A tyrosine on a helix, flanked in sequence by an arginine, a valine and glutamates, marked the binding site on the target, a DUF982 domain-containing protein from Phyllobacterium. The binder was a nanobody of 122 residues, numbered here sequentially rather than by an antibody scheme. All structures were predictions, and every outcome was computed from their interfaces rather than measured.

Target sequence: MVSSVFQSVTLENSQIGRVETVSSIDEAAAFLLGGWPKKKSPLHLEARVACYEAQSGLVSIEAARSIFIEAAIEANIYIQQENLHELRVAGSK

Starting nanobody: QVQLVESGGGLVQAGGSLRLSCAASGSTSSINAMGWYRQAPGKQRELVAVIASLDITLYADSVEGRSTISSDNAKNTVYLQLSSLKPEDTAVYYCNARVYNRATYGNREDYWGQGTQVTVSS

Modelled complex:
């Protein structure tokens, strides 16, 4: 079982049509470059900047995760696997 | 407190170039990154380019290869050079400064200029 730096985020990789999980800032940064839809939406660059800022210690890992999720929702690639986990643990979020 | 003043916008023919300038004043030593956003009529404001600590630059795909963000730290000024301009680049361009509060880690204050209009005719 892989431990994560942040609670995992489940996404569709638009380049290969597969579901992937991201559990770290480095994985999120890589996914923004290689897994994102070709047509970039306004929050895509914001998420790339947020990941850079977290890697540099300027923002928290959780703040960058939040912006990454918002960008993924905007791009329609976000998968709410967290809801199944949250339901088992009394539905946080 | 930071104040930002943009300049350099105007009307330009498609294929032309412009250099936008953003002069910062006030508490400029607290600025960690500066960038440019743009907003076309009826569209969401979007981040175009950022220059961060150590001269790290990032660009939106729509302008990558046609733009350069740079800084002159002695003048507290950031520039956005736009070339090969297209009618789709028509927008109000806003300078942005990002100030991070280290005491509350992850809290970002954003400062904005008034905007400068760029109009690209076909």

In the starting model, the binder's CDR2 lay against target R48, V49 and Y52. CDR3 met target E46, E53 and the loop from G57 to S60, while framework residues reached target K40, P42, L45 and E46. Each step was made on the running best and compared with it, and all substitutions were in the binder.

The first step combined L58T in CDR2, where leucine rested against target R48, with G106N in CDR3, where glycine grazed the target loop. The variant ranked far lower and could not be docked reliably. The shorter, more polar threonine may have given up useful packing.

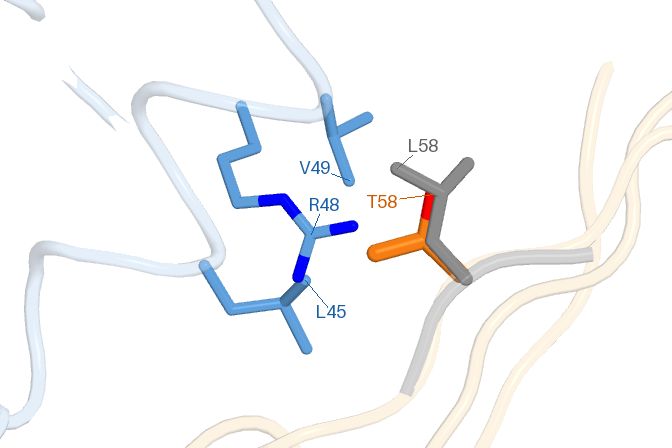
L58T laid onto the earlier pose near target L45, R48 and V49, with the old side chain gray, the new one orange and target residues blue. These views use one predicted model apiece and draw its polar contacts as dashes; some don't hold up in repeat predictions, and the text doesn't count them.

Next came S53F, R98H and G106L. In CDR2, the S53 backbone had hydrogen-bonded to target Y52; in CDR3, R98 had formed salt bridges with target E46 and E53, and G106 had skimmed the loop. The set ranked worse, with no dependable pose. Histidine, shorter and mostly neutral, was probably a poor partner for the glutamates.

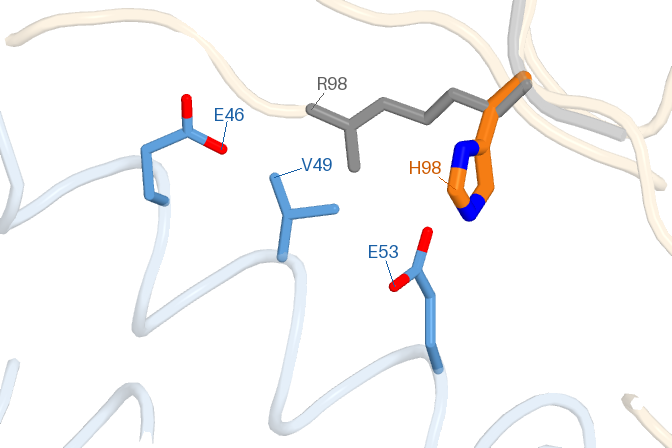
R98H laid onto the earlier pose beside target E46, V49 and E53.

Step three altered CDR2 through I56Y, L58E and Y59W. I56 had contacted target Y52, L58 had contacted target R48, and Y59 had brushed target L45 and R48. The combination was predicted to destabilize the complex. Y56 stayed on Y52, E58 formed a salt bridge with R48, and the W59 backbone hydrogen-bonded to that arginine, but the binder's framework D61 lost its salt bridge to target K40. The new polar contacts apparently did not repay that loss and the removal of a hydrophobic side chain.

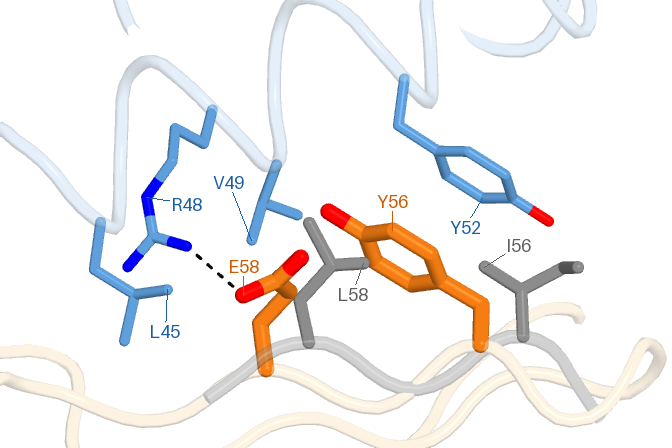
L58E and I56Y with target L45, R48, V49 and Y52.

I56F, R98N and Y105F then replaced the isoleucine on target Y52, the arginine between the glutamates, and a CDR3 tyrosine lying over target G57, V59 and S60. This design ranked much worse and its placement was uncertain. The lost charge was a plausible cause, though the other substitutions could have contributed.

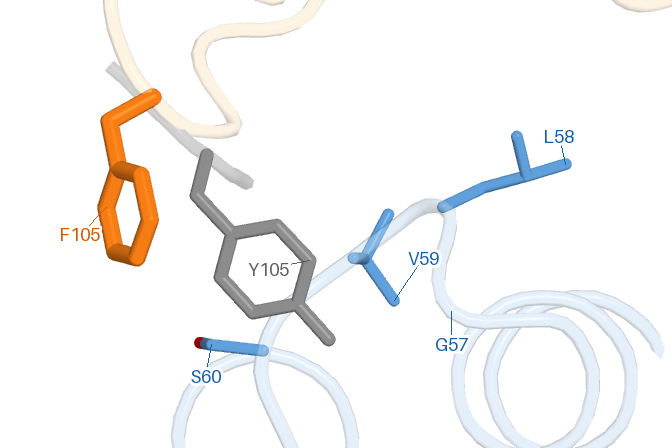
Y105F laid onto the earlier pose beside target G57, L58, V59 and S60.

The fifth step joined T28I, at a CDR1 position without lasting target contact, to R98L and G106S, at the salt-bridging arginine and the glycine near the loop. It ranked lower. The binder adopted another pose, with L98 against target E46 and neither I28 nor S106 steadily engaged. Leucine could touch a glutamate but not offset its charge, which may explain the shift.

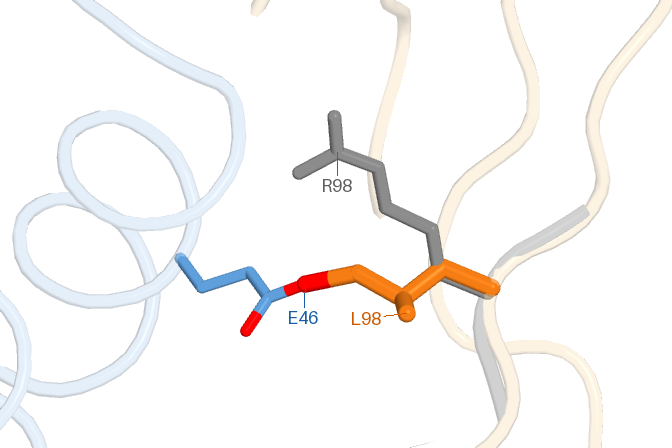
R98L near target E46, with the old binder laid onto the new pose.

R98Q, Y100P and Y105F all fell within CDR3. Besides the salt-bridging R98 and the loop-covering Y105, they affected Y100, which had hydrogen-bonded to target E53 and leaned on target E53, L58 and V59. A large destabilization was predicted, and no credible pose emerged. Much of the support for E53 had gone, and proline may also have distorted CDR3.

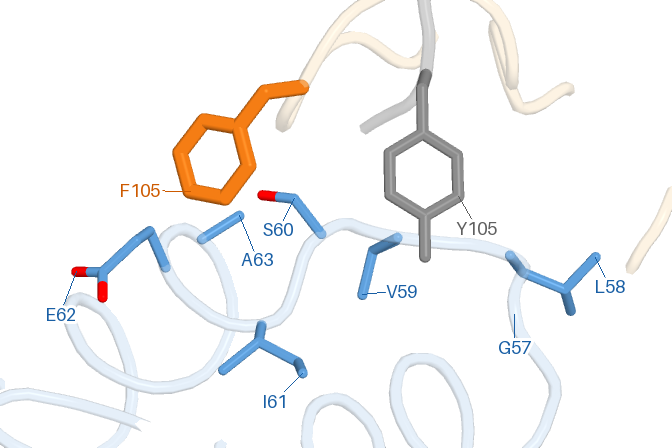
Y105F laid onto the earlier pose along target G57 to A63.

Step seven combined N32S, where a CDR1 asparagine grazed target L58, with R98L and R108A, which replaced the CDR3 arginines paired with target E53. The result ranked far worse and lacked a trustworthy pose. The acidic patch was presumably left without compensating charge.

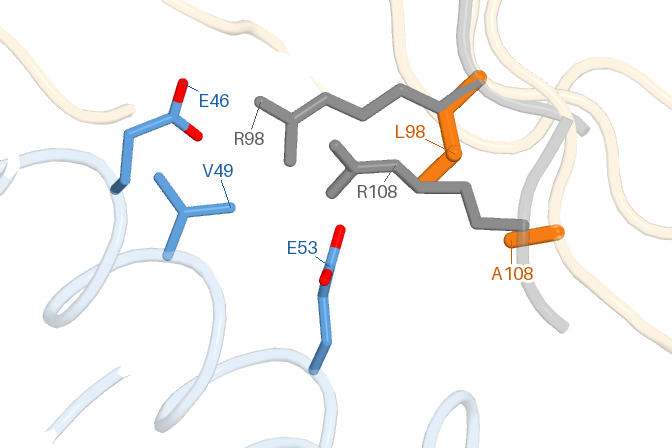
R98L and R108A laid onto the earlier pose near target E46, V49 and E53.

L58S and Y59K exchanged the leucine on target R48 and the tyrosine lightly touching target L45 and R48. The ranking dropped sharply, and the binder had no well-defined position. Serine offered little packing surface, and lysine may have been unwelcome near the target's arginine.

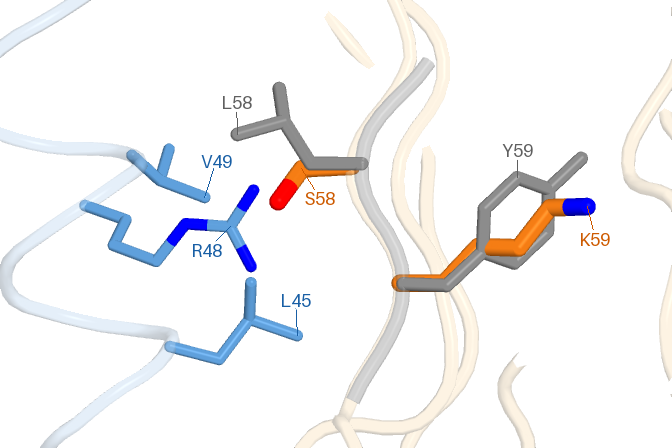
L58S and Y59K laid onto the earlier pose near target L45, R48 and V49.

The ninth step paired A52S, at a CDR2 alanine against target Y52, with Y105L, at the tyrosine over the target loop. The pair ranked lower. S52 only brushed Y52, and L105 only brushed target S60. Both contacts had thinned, so neither substitution could be singled out.

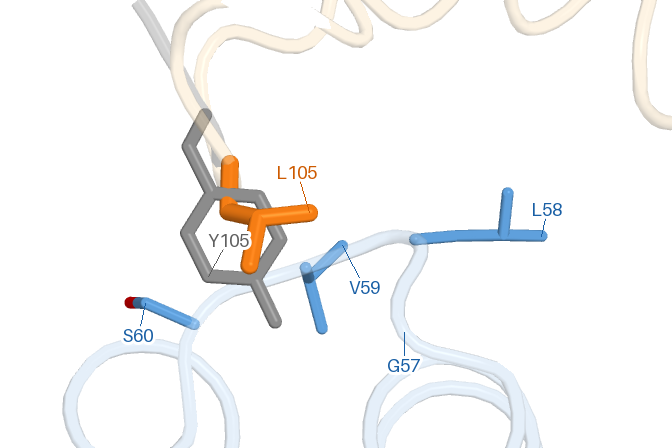
Y105L with target G57, L58, V59 and S60.

A33T, at a CDR1 position without persistent contact, was tried with R98L and R108Y, at the arginines facing the glutamates. These were predicted to destabilize the complex greatly, leaving its geometry unresolved. Tyrosine supplied bulk at position 108 but no charge, again suggesting an electrostatic cost.

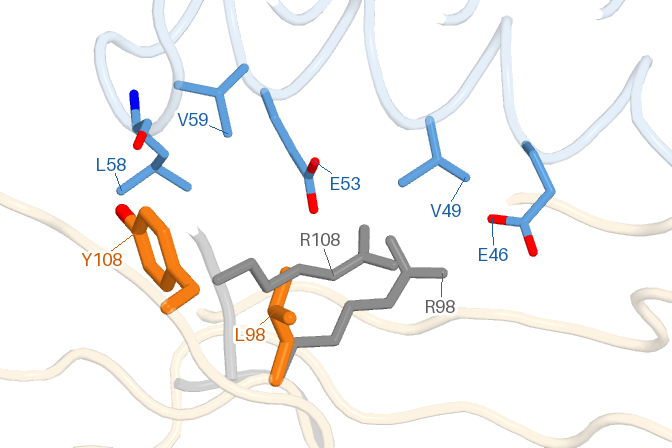
R108Y and R98L laid onto the earlier pose near target E46, V49, E53, L58 and V59.

Step eleven introduced N32D, L58F and Y105R. The asparagine had grazed target L58, the binder's leucine had rested on target R48, and the tyrosine had covered the loop. This variant ranked higher and became the running best. F58 spread across target R48, V49 and Y52, whereas D32 made no lasting contact and R105 only skimmed the loop. The ring's broader packing was the likeliest source of the gain, although it was not tested alone.

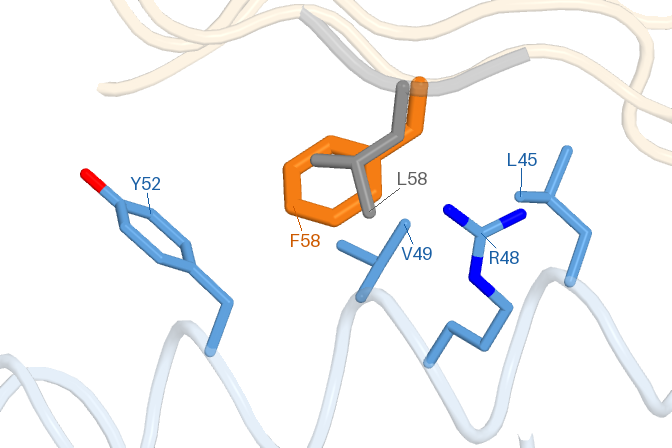
L58F with target L45, R48, V49 and Y52.

A33G and I56M followed, changing the alanine that lacked steady contact and the isoleucine on target Y52. They were predicted to stabilize the complex, and both were carried forward. G33 remained uninvolved and M56 stayed on Y52. The binder's S53 regained its backbone hydrogen bond to Y52, while its D61 no longer packed against target K40. Flexible, unbranched methionine may have let CDR2 settle around the tyrosine, or glycine may have helped indirectly.

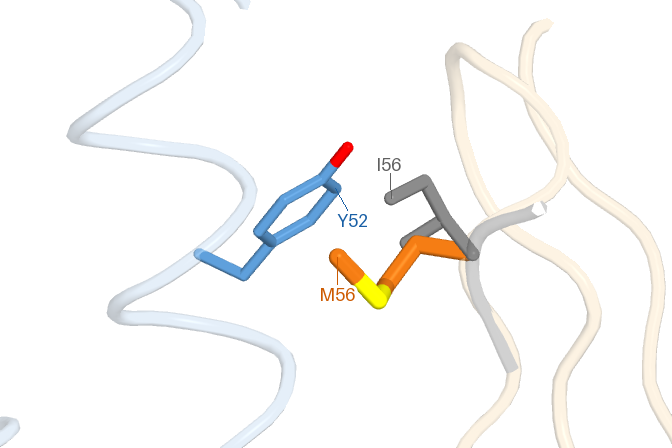
I56M with target Y52.

D32S and V50A shortened the aspartate, which by then lay against target L58, and a CDR2 valine on target V49. The design ranked worse. Both replacements made only glancing contacts, and the S53 hydrogen bond disappeared. New contacts from binder A52 to target E53, and from binder R108 to target E46 and I67, seemingly did not make up for the looser fit.

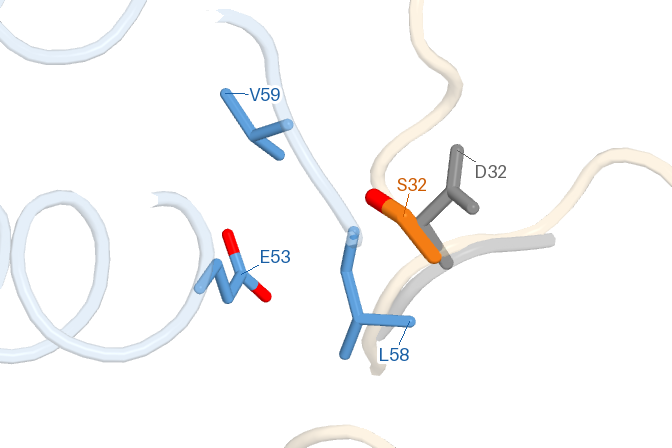
D32S near target E53, L58 and V59, with the old binder laid onto the new pose.

The fourteenth step added S29F, at a CDR1 position with no regular contact, and the reversions D32N and F58L, at the residues on target L58 and on target R48, V49 and Y52, respectively. It ranked lower. F29 found no partner, N32 kept the contact with target L58, and binder D61 returned to target K40. Leucine at position 58 reached R48 and V49 but not Y52, which supported the inferred value of phenylalanine there.

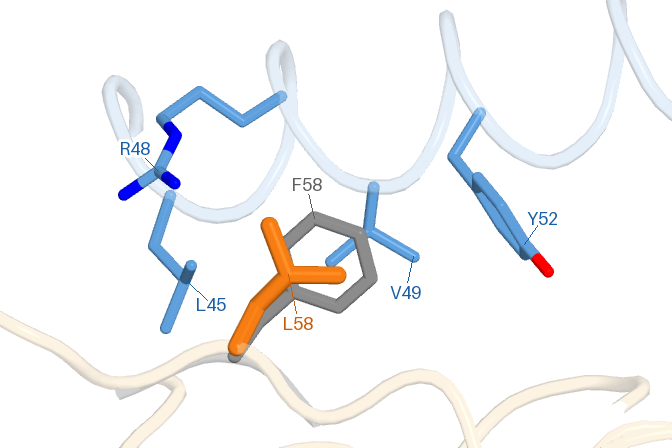
F58L with target L45, R48, V49 and Y52.

Y100K and R105Y replaced the tyrosine lying on target E53, L58 and V59 and the arginine grazing target S60. The pair ranked better and became the running best. K100 touched only target L58, and Y105 had no steady contact. Elsewhere, the backbones of binder G106 and R108 hydrogen-bonded to those of target S60 and L58, respectively, and binder D61 again met target K40. The benefit probably came from CDR3 lying differently along the target loop, more than from contacts of either new side chain.

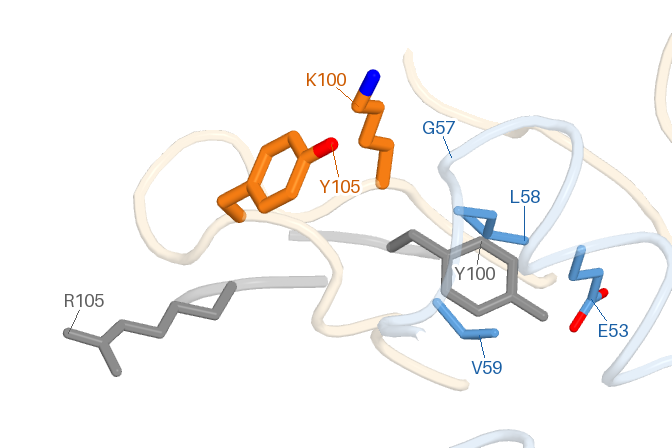
Y100K and R105Y with target E53, G57, L58 and V59.

M56S and Y59I altered the methionine on target Y52 and the tyrosine brushing target L45 and R48. A strong destabilization was predicted, with no reliable docking. Serine was probably too small and polar to cover Y52.

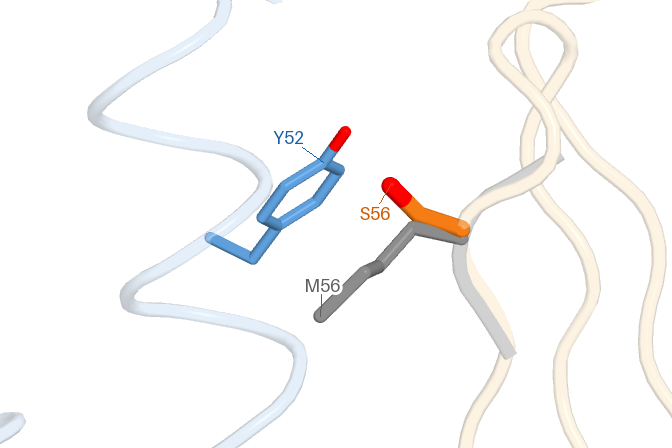
M56S laid onto the earlier pose beside target Y52.

Step seventeen enlarged CDR2 side chains through L54Y and F58W. L54 had only grazed target Y52, while F58 had spanned target R48, V49 and Y52. The variant ranked much lower. In a different pose, Y54 lay on target V49, Y52 and E53 and hydrogen-bonded to E53, while W58 moved to target P42 and hydrogen-bonded to the K40 backbone. The added bulk may not have fitted the earlier arrangement.

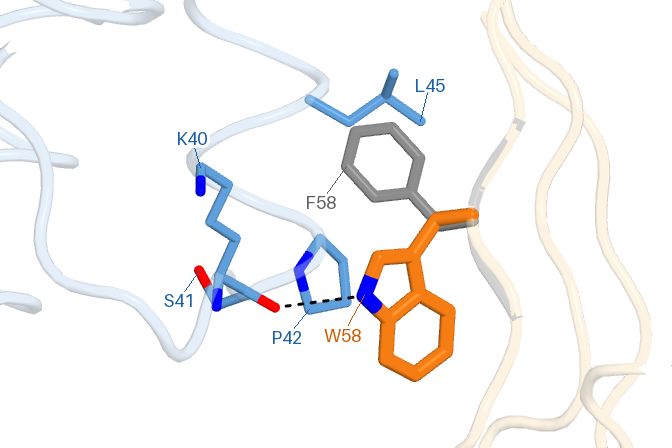
F58W near target K40, S41, P42 and L45, with the old binder laid onto the new pose.

F58S and R98W replaced that same phenylalanine and the arginine paired with target E53. Together they ranked far worse and gave no convincing pose. The likely reason was the simultaneous loss of aromatic packing and a salt bridge.

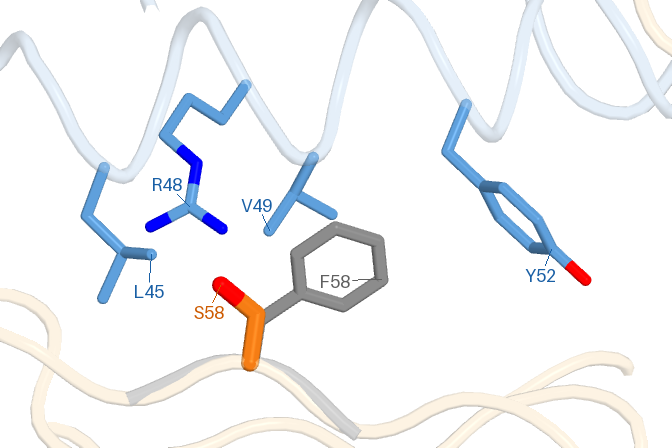
F58S laid onto the earlier pose near target L45, R48, V49 and Y52.

The best design overall came from step fifteen. It carried N32D, A33G, I56M, L58F and Y100K, with Y105 restored, and it ranked far higher than the start, with a confidently predicted interface.

Final nanobody: QVQLVESGGGLVQAGGSLRLSCAASGSTSSIDGMGWYRQAPGKQRELVAVIASLDMTFYADSVEGRSTISSDNAKNTVYLQLSSLKPEDTAVYYCNARVKNRATYGNREDYWGQGTQVTVSS

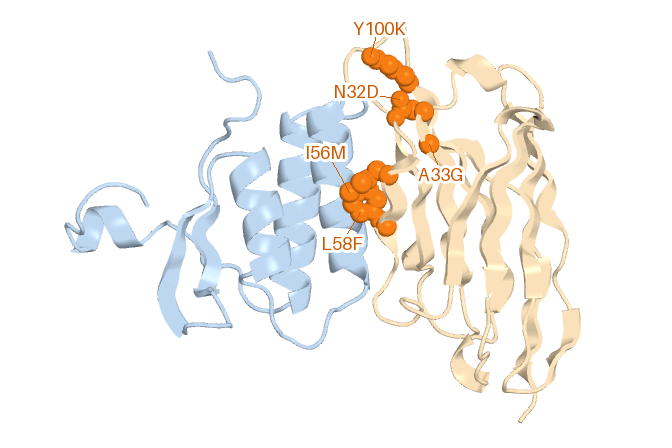
The whole final complex, with the target pale blue, the binder pale orange and side chains that differ from the start as orange spheres.

Because substitutions always came in groups, the preferences of single positions remained inferences. On the target's helix, the predictions favored close hydrophobic packing: binder F58 across R48, V49 and Y52, binder M56 and A52 against Y52, and binder V50 on V49, supported by the S53 backbone hydrogen bond. Target E53 was best served by arginines at binder positions 98 and 108. On the target loop, the predictions favored backbone pairing through binder G106 and R108, with binder D32 and K100 against target L58. Framework Y37, L47 and D61, never varied, completed the interface at target E46, L45 and K40.

The predictions disfavored every design that replaced R98, R108 or G106. They also went against designs with a small, polar or acidic residue or tryptophan at binder position 58, and those with serine or an aromatic ring at position 56.